The target is the HTH-type transcriptional regulator CzcR from the Bacillus cereus group: MNVFDFKVFTYVARLNSISLAAKELHMTQPAITHIINKLEKRYAITLFDRSRQGTILTENGKEFLVGVNRLLMEYEKLEETAFQLKNKSLYKIVLYKLN

The starting antibody Fv, numbered sequentially along each chain, is: VH: QVQLQQSGAELVKPGASVKLSCKASGYTFTDYNIYWVKQRPGQGLEWIGEINADSGSTNFNEKFKSKATLTVDKSSSTAYMQLSSLTSEDSAVYYCTRSSGLSYWGQGTLVTVSA VL: DIQMTQSPASLSVSVGETVTITCRASENINGFLAWYQQKQGKSPQLLVYAADNLADGVPSRFSGSGSGTQYSLKINSLQSEDFGSYYCQHYFGFPITFGGGTKLEIK

Structure prediction before any mutation:
């Protein structure tokens, strides 16, 4: 289970469609379905219902989404911190070599 | 310090084309889509479309599908939007923005279409 | 396309007052709604995402709420730096659309 699996979940929820999520993420529909099934199995909850209106969040899915949104926001912050720290190290290396 | 730096103002004649740029820095360019947004003076915001910075795949507002072409250059971390067959209705500020929970917008590019 | 109807179009209030701006979606957008602030001559800045999540660095006097088709942005104890335009935006499916905006003026 990795952070990308939660990103896939949010795309399916936002687009109300596995096929649209697949197009947006440049993935196959079976790969998206596999990730959703893996999440549902790991947490023993049903996150989506298949209906005439598309692939729709269940009530449990809506509650799960609240936590996932917070998780992904903190992950984005970590990625930016890591990028900044990498650039500080590269800057120090360049200055050292120029001196 | 994520930054989206857009190209400078354009003054162009009707019927011409213009290519706007949006150079990204401070993050891994291919990790996020780039959106483009139009704002006419004193008016609201219109979403033009988006591009996946890794694959080049696009989604458009149907209103702009024949007007705008979106591309990326991964090697320079730059997104582009070309506007074709310009009319006075295309006179606006155009923004690029990163599609993410953390919101970053370019400073905008003013396009003025004048005979 | 999902239409966002935003009200009021403009509002004139005093510092210290509480303001509520509303957005109605033409269809259920399942909480996939953002609020932006735009000051004169500047690019938009995100205030709220996912209907009620405050963006990083946004003062706690701002809050978002709502579900389904009805959403609100509330500003408690308005400050002079809060004047400008406010926009709601849905991101449930495509195309992404914005509300018409609310110009907030300080008396």
């Amino acid at each position: 289970m990795n952070v990308f699996d939660f990103k896939v979940f949010t795309y399916v929820a936002r687009l109300n469609s596995i096929s649209l999520a697949a197009k947006e993420l440049h993935m196959t529909q079976p790969a998206i379905t596999h990730i959703i099934n893996k999440l549902e199995k790991r947490y023993a909850i049903t996150l989506f219902d298949r209906s005439r209106q598309g692939t729709i969040l269940t009530e449990n899915g809506k509650e799960f989404l609240v936590g996932v949104n917070r998780l992904l926001m903190e992950y984005e912050k970590l990625e930016e911190t890591a990028f900044q720290l990498k650039n500080k190290s590269l800057y120090k290396i360049v200055l050292y070599k120029l001196n | 310090q994520v930054q989206l730096q857009q190209s400078g103002a354009e003054l162009v004649k009707p019927g011409a084309s213009v290519k706007l740029s949006c150079k990204a820095s401070g993050y891994t360019f291919t990790d996020y889509n780039i959106y483009w947004v139009k704002q006419r003076p004193g008016q609201g915001l219109e979403w033009i479309g988006e591009i996946n910075a890794d694959s080049g795949s696009t989604n458009f507002n149907e209103k702009f599908k024949s007007k705008a072409t979106l591309t990326v250059d991964k090697s320079s971390s730059t997104a582009y939007m070309q506007l074709s067959s310009l009319t006075s209705e295309d006179s606006a500020v155009y923004y690029c923005t990163r599609s993410s929970g953390l919101s970053y917008w370019g400073q905008g590019t003013l396009v003025t279409v004048s005979a | 396309d999902i239409q966002m109807t935003q009200s009021p179009a403009s509002l004139s209030v005093s510092v210290g007052e509480t303001v509520t701006i509303t957005c109605r979606a033409s269809e259920n957008i399942n909480g996939f709604l953002a609020w932006y602030q735009q000051k004169q001559g500047k690019s938009p800045q995100l205030l709220v995402y996912a209907a009620d999540n405050l963006a990083d660095g946004v003062p706690s006097r701002f809050s978002g709420s709502g579900s389904g088709t009805q959403y609100s942005l509330k500003i408690n104890s308005l400050q002079s730096e809060d004047f400008g335009s406010y926009y709601c935006q849905h991101y449930f499916g495509f195309p992404i659309t914005f509300g018409g905006g609310t110009k907030l003026e300080i008396k």

All structures here are computed, and each effect on binding is a judgment drawn from a modelled interface rather than a measurement.

What happens when the starting design takes heavy D31K, heavy G101R and light D52E? This mutant is predicted to bind more tightly and becomes the running best. In CDR-H1, heavy K31 turns a repulsion with target E79 into a salt bridge. In CDR-H3, heavy R101 keeps glycine's backbone hydrogen bond to target E76, adds a salt bridge there, hydrogen-bonds to N69 and lies along L72 and M73. Light E52 makes no lasting contact, and heavy R98 loses its bridge to E76. Positive charge plausibly suits this acidic stretch, though no substitution is tested alone.

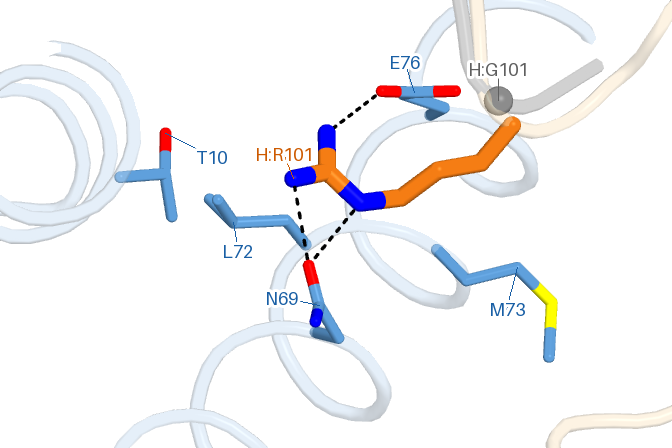
Heavy G101R is shown near target N69, L72, M73 and E76, with the old side chain gray, the new one orange and target residues blue. Only one of the repeated predictions is pictured each time, with dashes for its possible hydrogen bonds; the discussion ignores those that don't recur across predictions.

How does the running best respond to heavy Y27F, N52F and R101G with light D56Q? It underperforms in silico. Glycine at heavy 101 only grazes target M73 and E76, and light Q56 reduces a salt bridge with target K77 to a hydrogen bond. Heavy F52 gains contact with target H26, while heavy F27 stays peripheral. The lost charge pairs probably outweigh that gain.

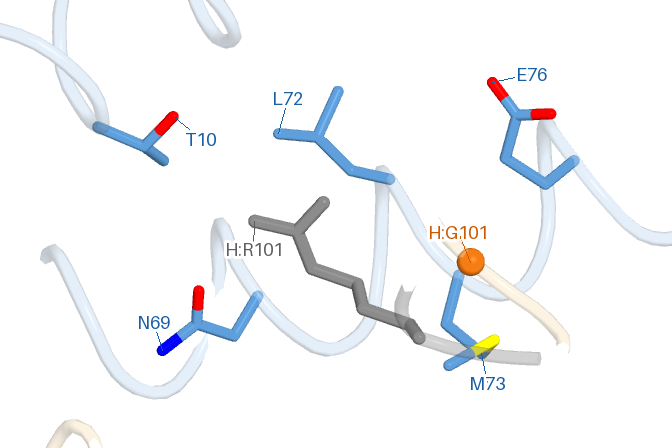
Heavy R101G is shown with target N69, L72, M73 and E76.

What about heavy T28N with light G31Y, Y49F and F94R? The mutant comes out ahead in the prediction and is carried forward. Light Y31 gives CDR-L1 a ring that reaches target L57 and K62. Framework residue light F49 adds target N69 to its M73 contact, and heavy N28 settles against target F83. Light R94 gives up phenylalanine's contacts with target L15 and E24. The added packing may help, but the whole pose shifts, making credit hard to assign.

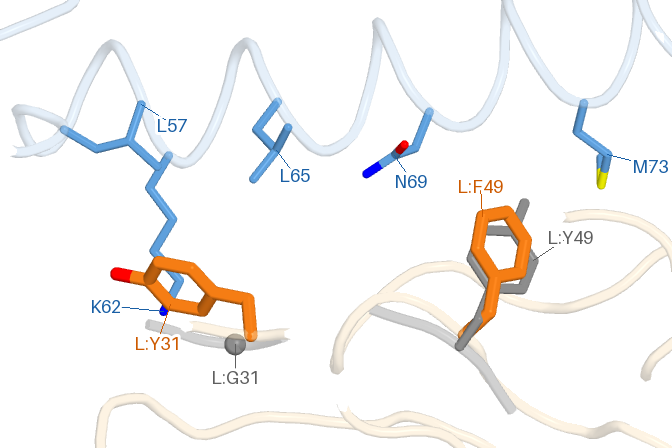
Light Y49F and G31Y are shown with target L57, K62, L65, N69 and M73.

Where do heavy R101Y, heavy Y104S and light F92L lead? Together they are predicted to be deleterious. Heavy Y101 preserves much of arginine's packing and hydrogen bonding but cannot form a salt bridge with target E76. Heavy S104 loses the tyrosine's hydrogen bond and packing with target E80. Light L92 trades packing against target R14 for a backbone hydrogen bond. Both charge and reach seem to matter in CDR-H3.

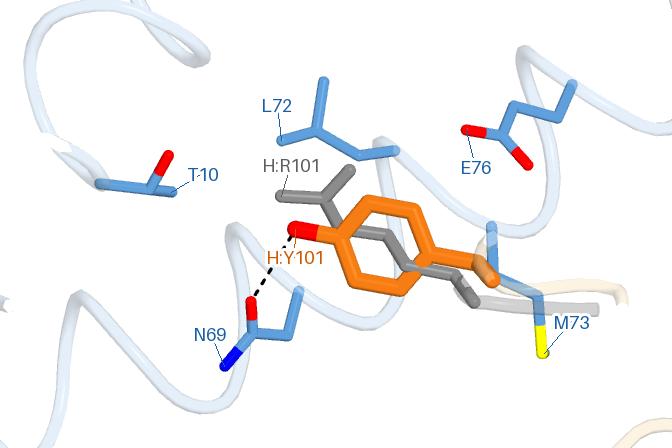
Heavy R101Y is shown beside target N69, L72, M73 and E76.

What if heavy Y104S comes with light N28D, F49Y and N53R instead? This mutant falls far behind in the prediction. It has no reliable modelled pose, so its contacts cannot be read. In the running best, heavy Y104 engages target E80, light F49 covers N69 and M73, and light N53 hydrogen-bonds to the V66 backbone, while light N28 only skims N16. Disturbing several supports at once may be too much.

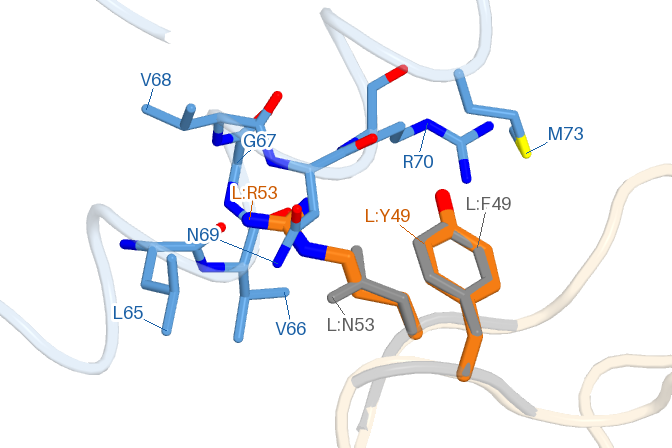
Light N53R and F49Y are laid onto the earlier design's pose near target V66, N69, R70 and M73.

How do heavy Y32L, light N28S and light F92R fare? They are predicted to be neutral, and the running best stays. The first two remove only marginal contacts, with target E76 and N16 respectively. Light R92 replaces ring packing against target R14 with hydrogen bonds involving the backbone, which may be a fair exchange.

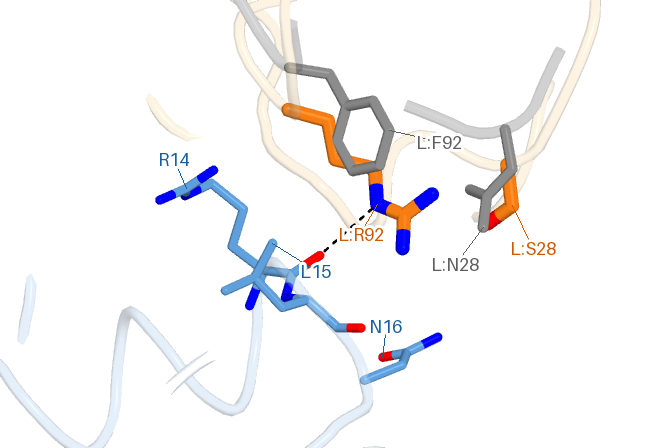
Light F92R and N28S are shown with target R14, L15 and N16.

What comes of heavy S100N with light F32Y and N53G? The mutant is predicted to bind much more weakly. Heavy N100 keeps a hydrogen bond to target E76, and light Y32 actually broadens its contacts around target A13, R14 and L65. However, light G53 loses its hold on target V66, and heavy R101 loses its packing and backbone hydrogen bond with E76. These losses may contribute, though they hardly explain so large a drop.

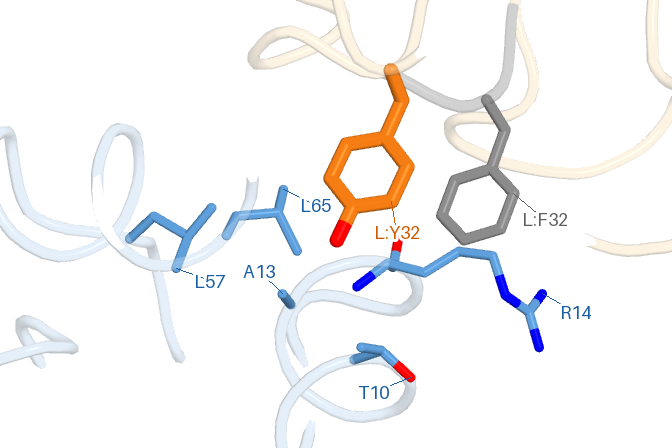
Light F32Y is shown among target T10, A13, R14, L57 and L65.

And heavy S57D with light L54Y and P95S? This mutant outperforms in silico and becomes the running best. Light 54 merely brushes target M73 before and after, and the other two positions stay out of contact. Elsewhere, heavy R101 gains a hydrogen bond to target T10 and packing against N69, and light F32 reaches target A13, while light N30 loses hydrogen bonds. The effect may be indirect, through loop positioning, but the contacts do not settle it.

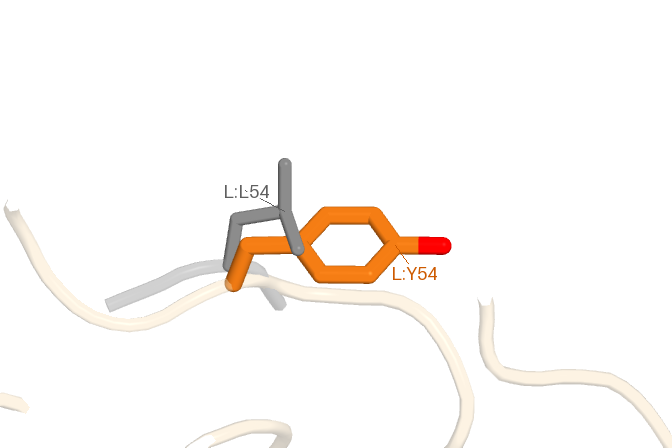
Light L54Y is shown with no target residue close enough to draw.

What do heavy Y27W and Y104D do alongside light N30D and D56H? They are predicted to weaken binding. Heavy D104 loses contact with target E80, an unlikely partner for another acid. Light H56 gives up the salt bridge to target K77, although it also relieves a repulsion with E74. Heavy 27 and light 30 remain at the fringe, so the lost E80 and K77 interactions are the likelier causes.

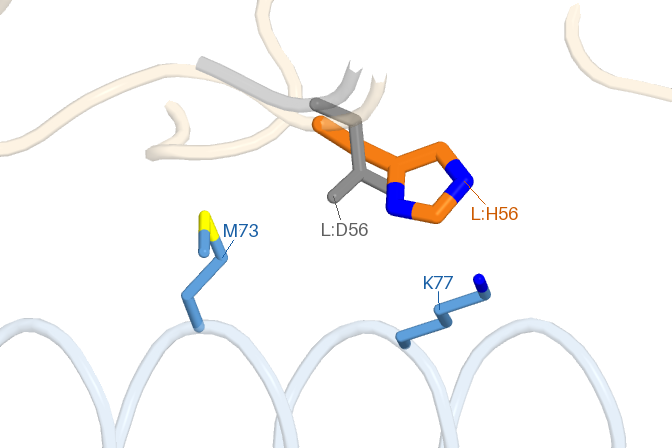
Light D56H is shown with target M73 and K77.

How does the interface take heavy R101P with light Y31G and R94F? It underperforms in silico by a wide margin. Of arginine's broad network, heavy P101 retains only contact with target M73. Light G31 no longer reaches target K62, and light E52 loses the salt bridge it has acquired with that lysine. Light R94, by now paired with target E24, exchanges that bridge for phenylalanine packing against L15 and L20. The greasy contact apparently cannot offset these losses.

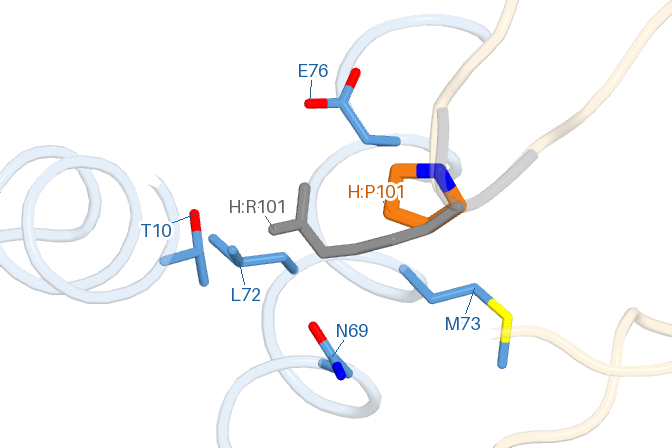
Heavy R101P is shown with target T10, N69, L72, M73 and E76.

What is the effect of heavy Y32F and Y104E with light F49H and F92V? The mutant comes out behind in the prediction. Heavy F32 still rests against target E76, but heavy E104, like aspartate before it, fails to engage target E80. Light H49 loses target M73, and the smaller light V92 scarcely reaches target R14 and N16. Reduced packing by both chains is a plausible cause.

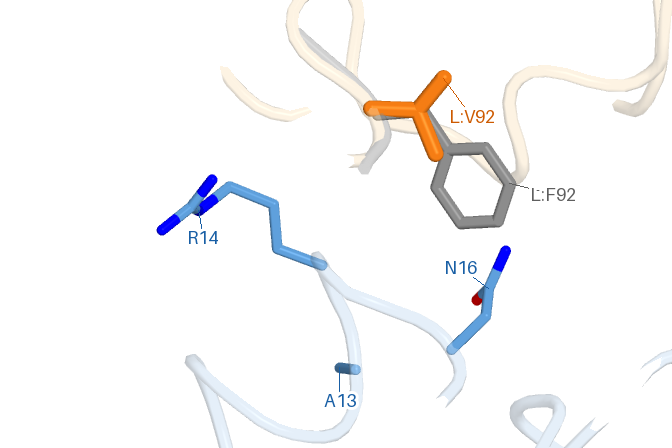
Light F92V is shown near target A13, R14 and N16.

Next, what of heavy Y27M and R98D with light E52Y and F92L? This set is predicted to be deleterious. Reversing the charge at heavy 98 removes a salt bridge with target E80, and light Y52 forfeits the one with target K62. Light L92 makes only glancing contact around target R14, and heavy M27 stays marginal. The result again suggests that matched charges matter.

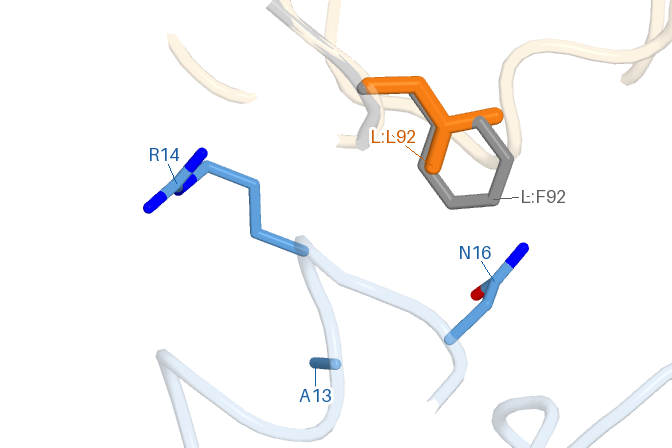
Light F92L is shown beside target A13, R14 and N16.

What happens with light F49Y, Y91F, F92S and R94Y together? The mutant is predicted to bind more weakly. Light Y49 keeps its contacts with target N69 and M73, but all three substituted CDR-L3 residues disengage from target R14, N16 and E24. Heavy R101 also loses its hydrogen bonds to target T10 and N69. CDR-L3 appears to anchor this end of the site.

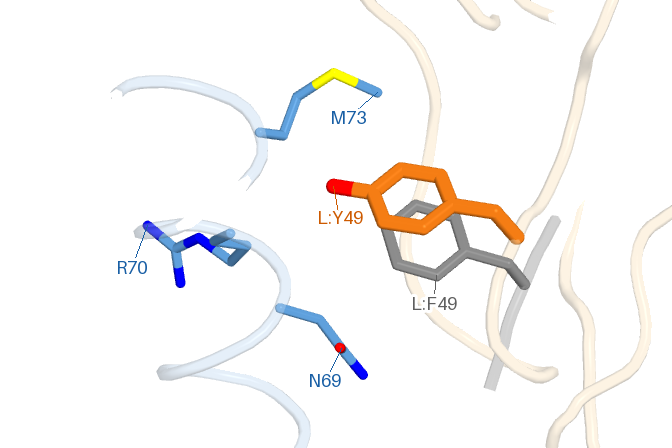
Light F49Y is shown with target N69, R70 and M73.

How about heavy L102Y with light F49Y and E52D? This mutant lands far behind in the prediction. Heavy Y102 gains a hydrogen bond to target E80 but loses leucine's packing against E76, which heavy R101 also loses. Light Y49 slips off target M73. The shorter light D52 keeps the salt bridge to target K62 without the packing against K62 and V66. Larger side chains may disturb the fit around M73, though the contacts only partly explain the drop.

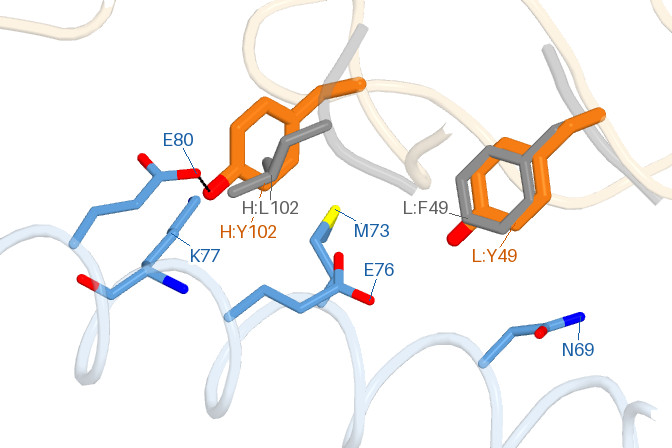
Heavy L102Y and light F49Y are shown with target N69, M73, E76, K77 and E80.

What follows from heavy Y27D, heavy Y32V and light Y91L? They are predicted to be strongly deleterious. Heavy V32 loses contact with target E76, and heavy R101 loses its hydrogen bond to target T10. Light L91 still meets target R14, and heavy D27 only skirts target E80 and F83. Such modest changes do not account for the outcome, although an acid near E80 or altered loop support could contribute.

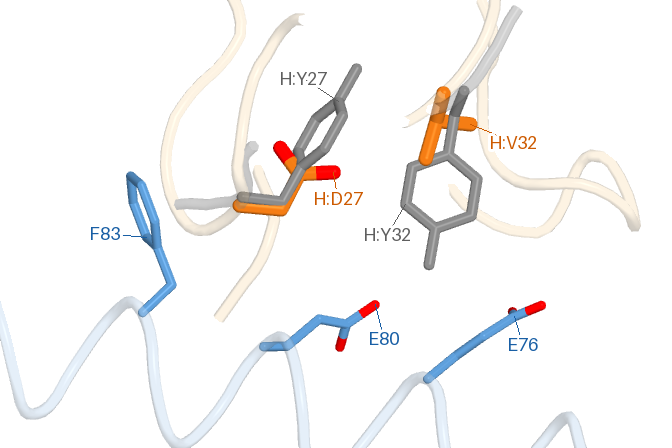
Heavy Y27D and Y32V are shown with target E76, E80 and F83.

The best design overall carries heavy T28N, D31K, S57D and G101R, with light G31Y, Y49F, D52E, L54Y, F94R and P95S. It has a confidently modelled interface and is predicted to bind far more tightly than the start. Its sequence is: VH: QVQLQQSGAELVKPGASVKLSCKASGYNFTKYNIYWVKQRPGQGLEWIGEINADSGDTNFNEKFKSKATLTVDKSSSTAYMQLSSLTSEDSAVYYCTRSSRLSYWGQGTLVTVSA VL: DIQMTQSPASLSVSVGETVTITCRASENINYFLAWYQQKQGKSPQLLVFAAENYADGVPSRFSGSGSGTQYSLKINSLQSEDFGSYYCQHYFGRSITFGGGTKLEIK

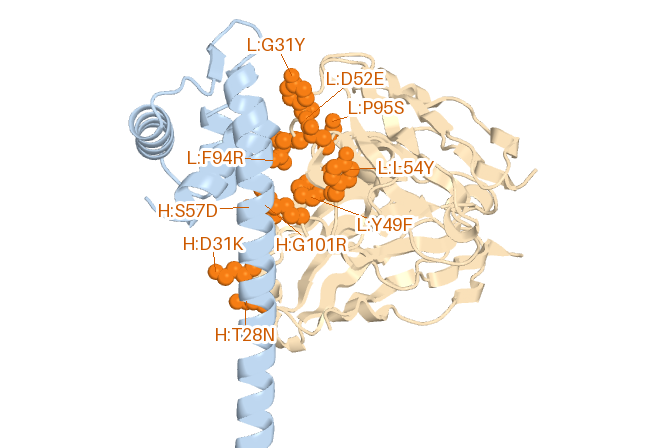
The whole final complex is shown with the target pale blue, the binder pale orange and side chains that differ from the start as orange spheres.

So what does CzcR want from a binder? Bearing in mind that substitutions were only tested in groups, the predictions favor a CDR-H3 matched to the target's acidic helix. That means arginine at heavy 101 for target E76 and its neighbors, leucine at heavy 102 against M73 and K77, and heavy R98 and Y104 for E80.

On the light chain, they favor complementary charges: E52 for target K62, D56 for target K77 and R94 for target E24. They also favor aromatic side chains, with light Y31 at target K62, light F49 over N69 and M73, and light F32, Y91 and F92 around R14, although arginine at light 92 appears tolerated. Light N53 supplies hydrogen bonds to target V66 and N69.

The predictions argue against acids at heavy 98 or 104, small side chains at heavy 104 or light 92, and replacing heavy R101 or light F49. Even peripheral positions deserve care, since every mutant that replaces heavy Y27 comes out behind in the prediction.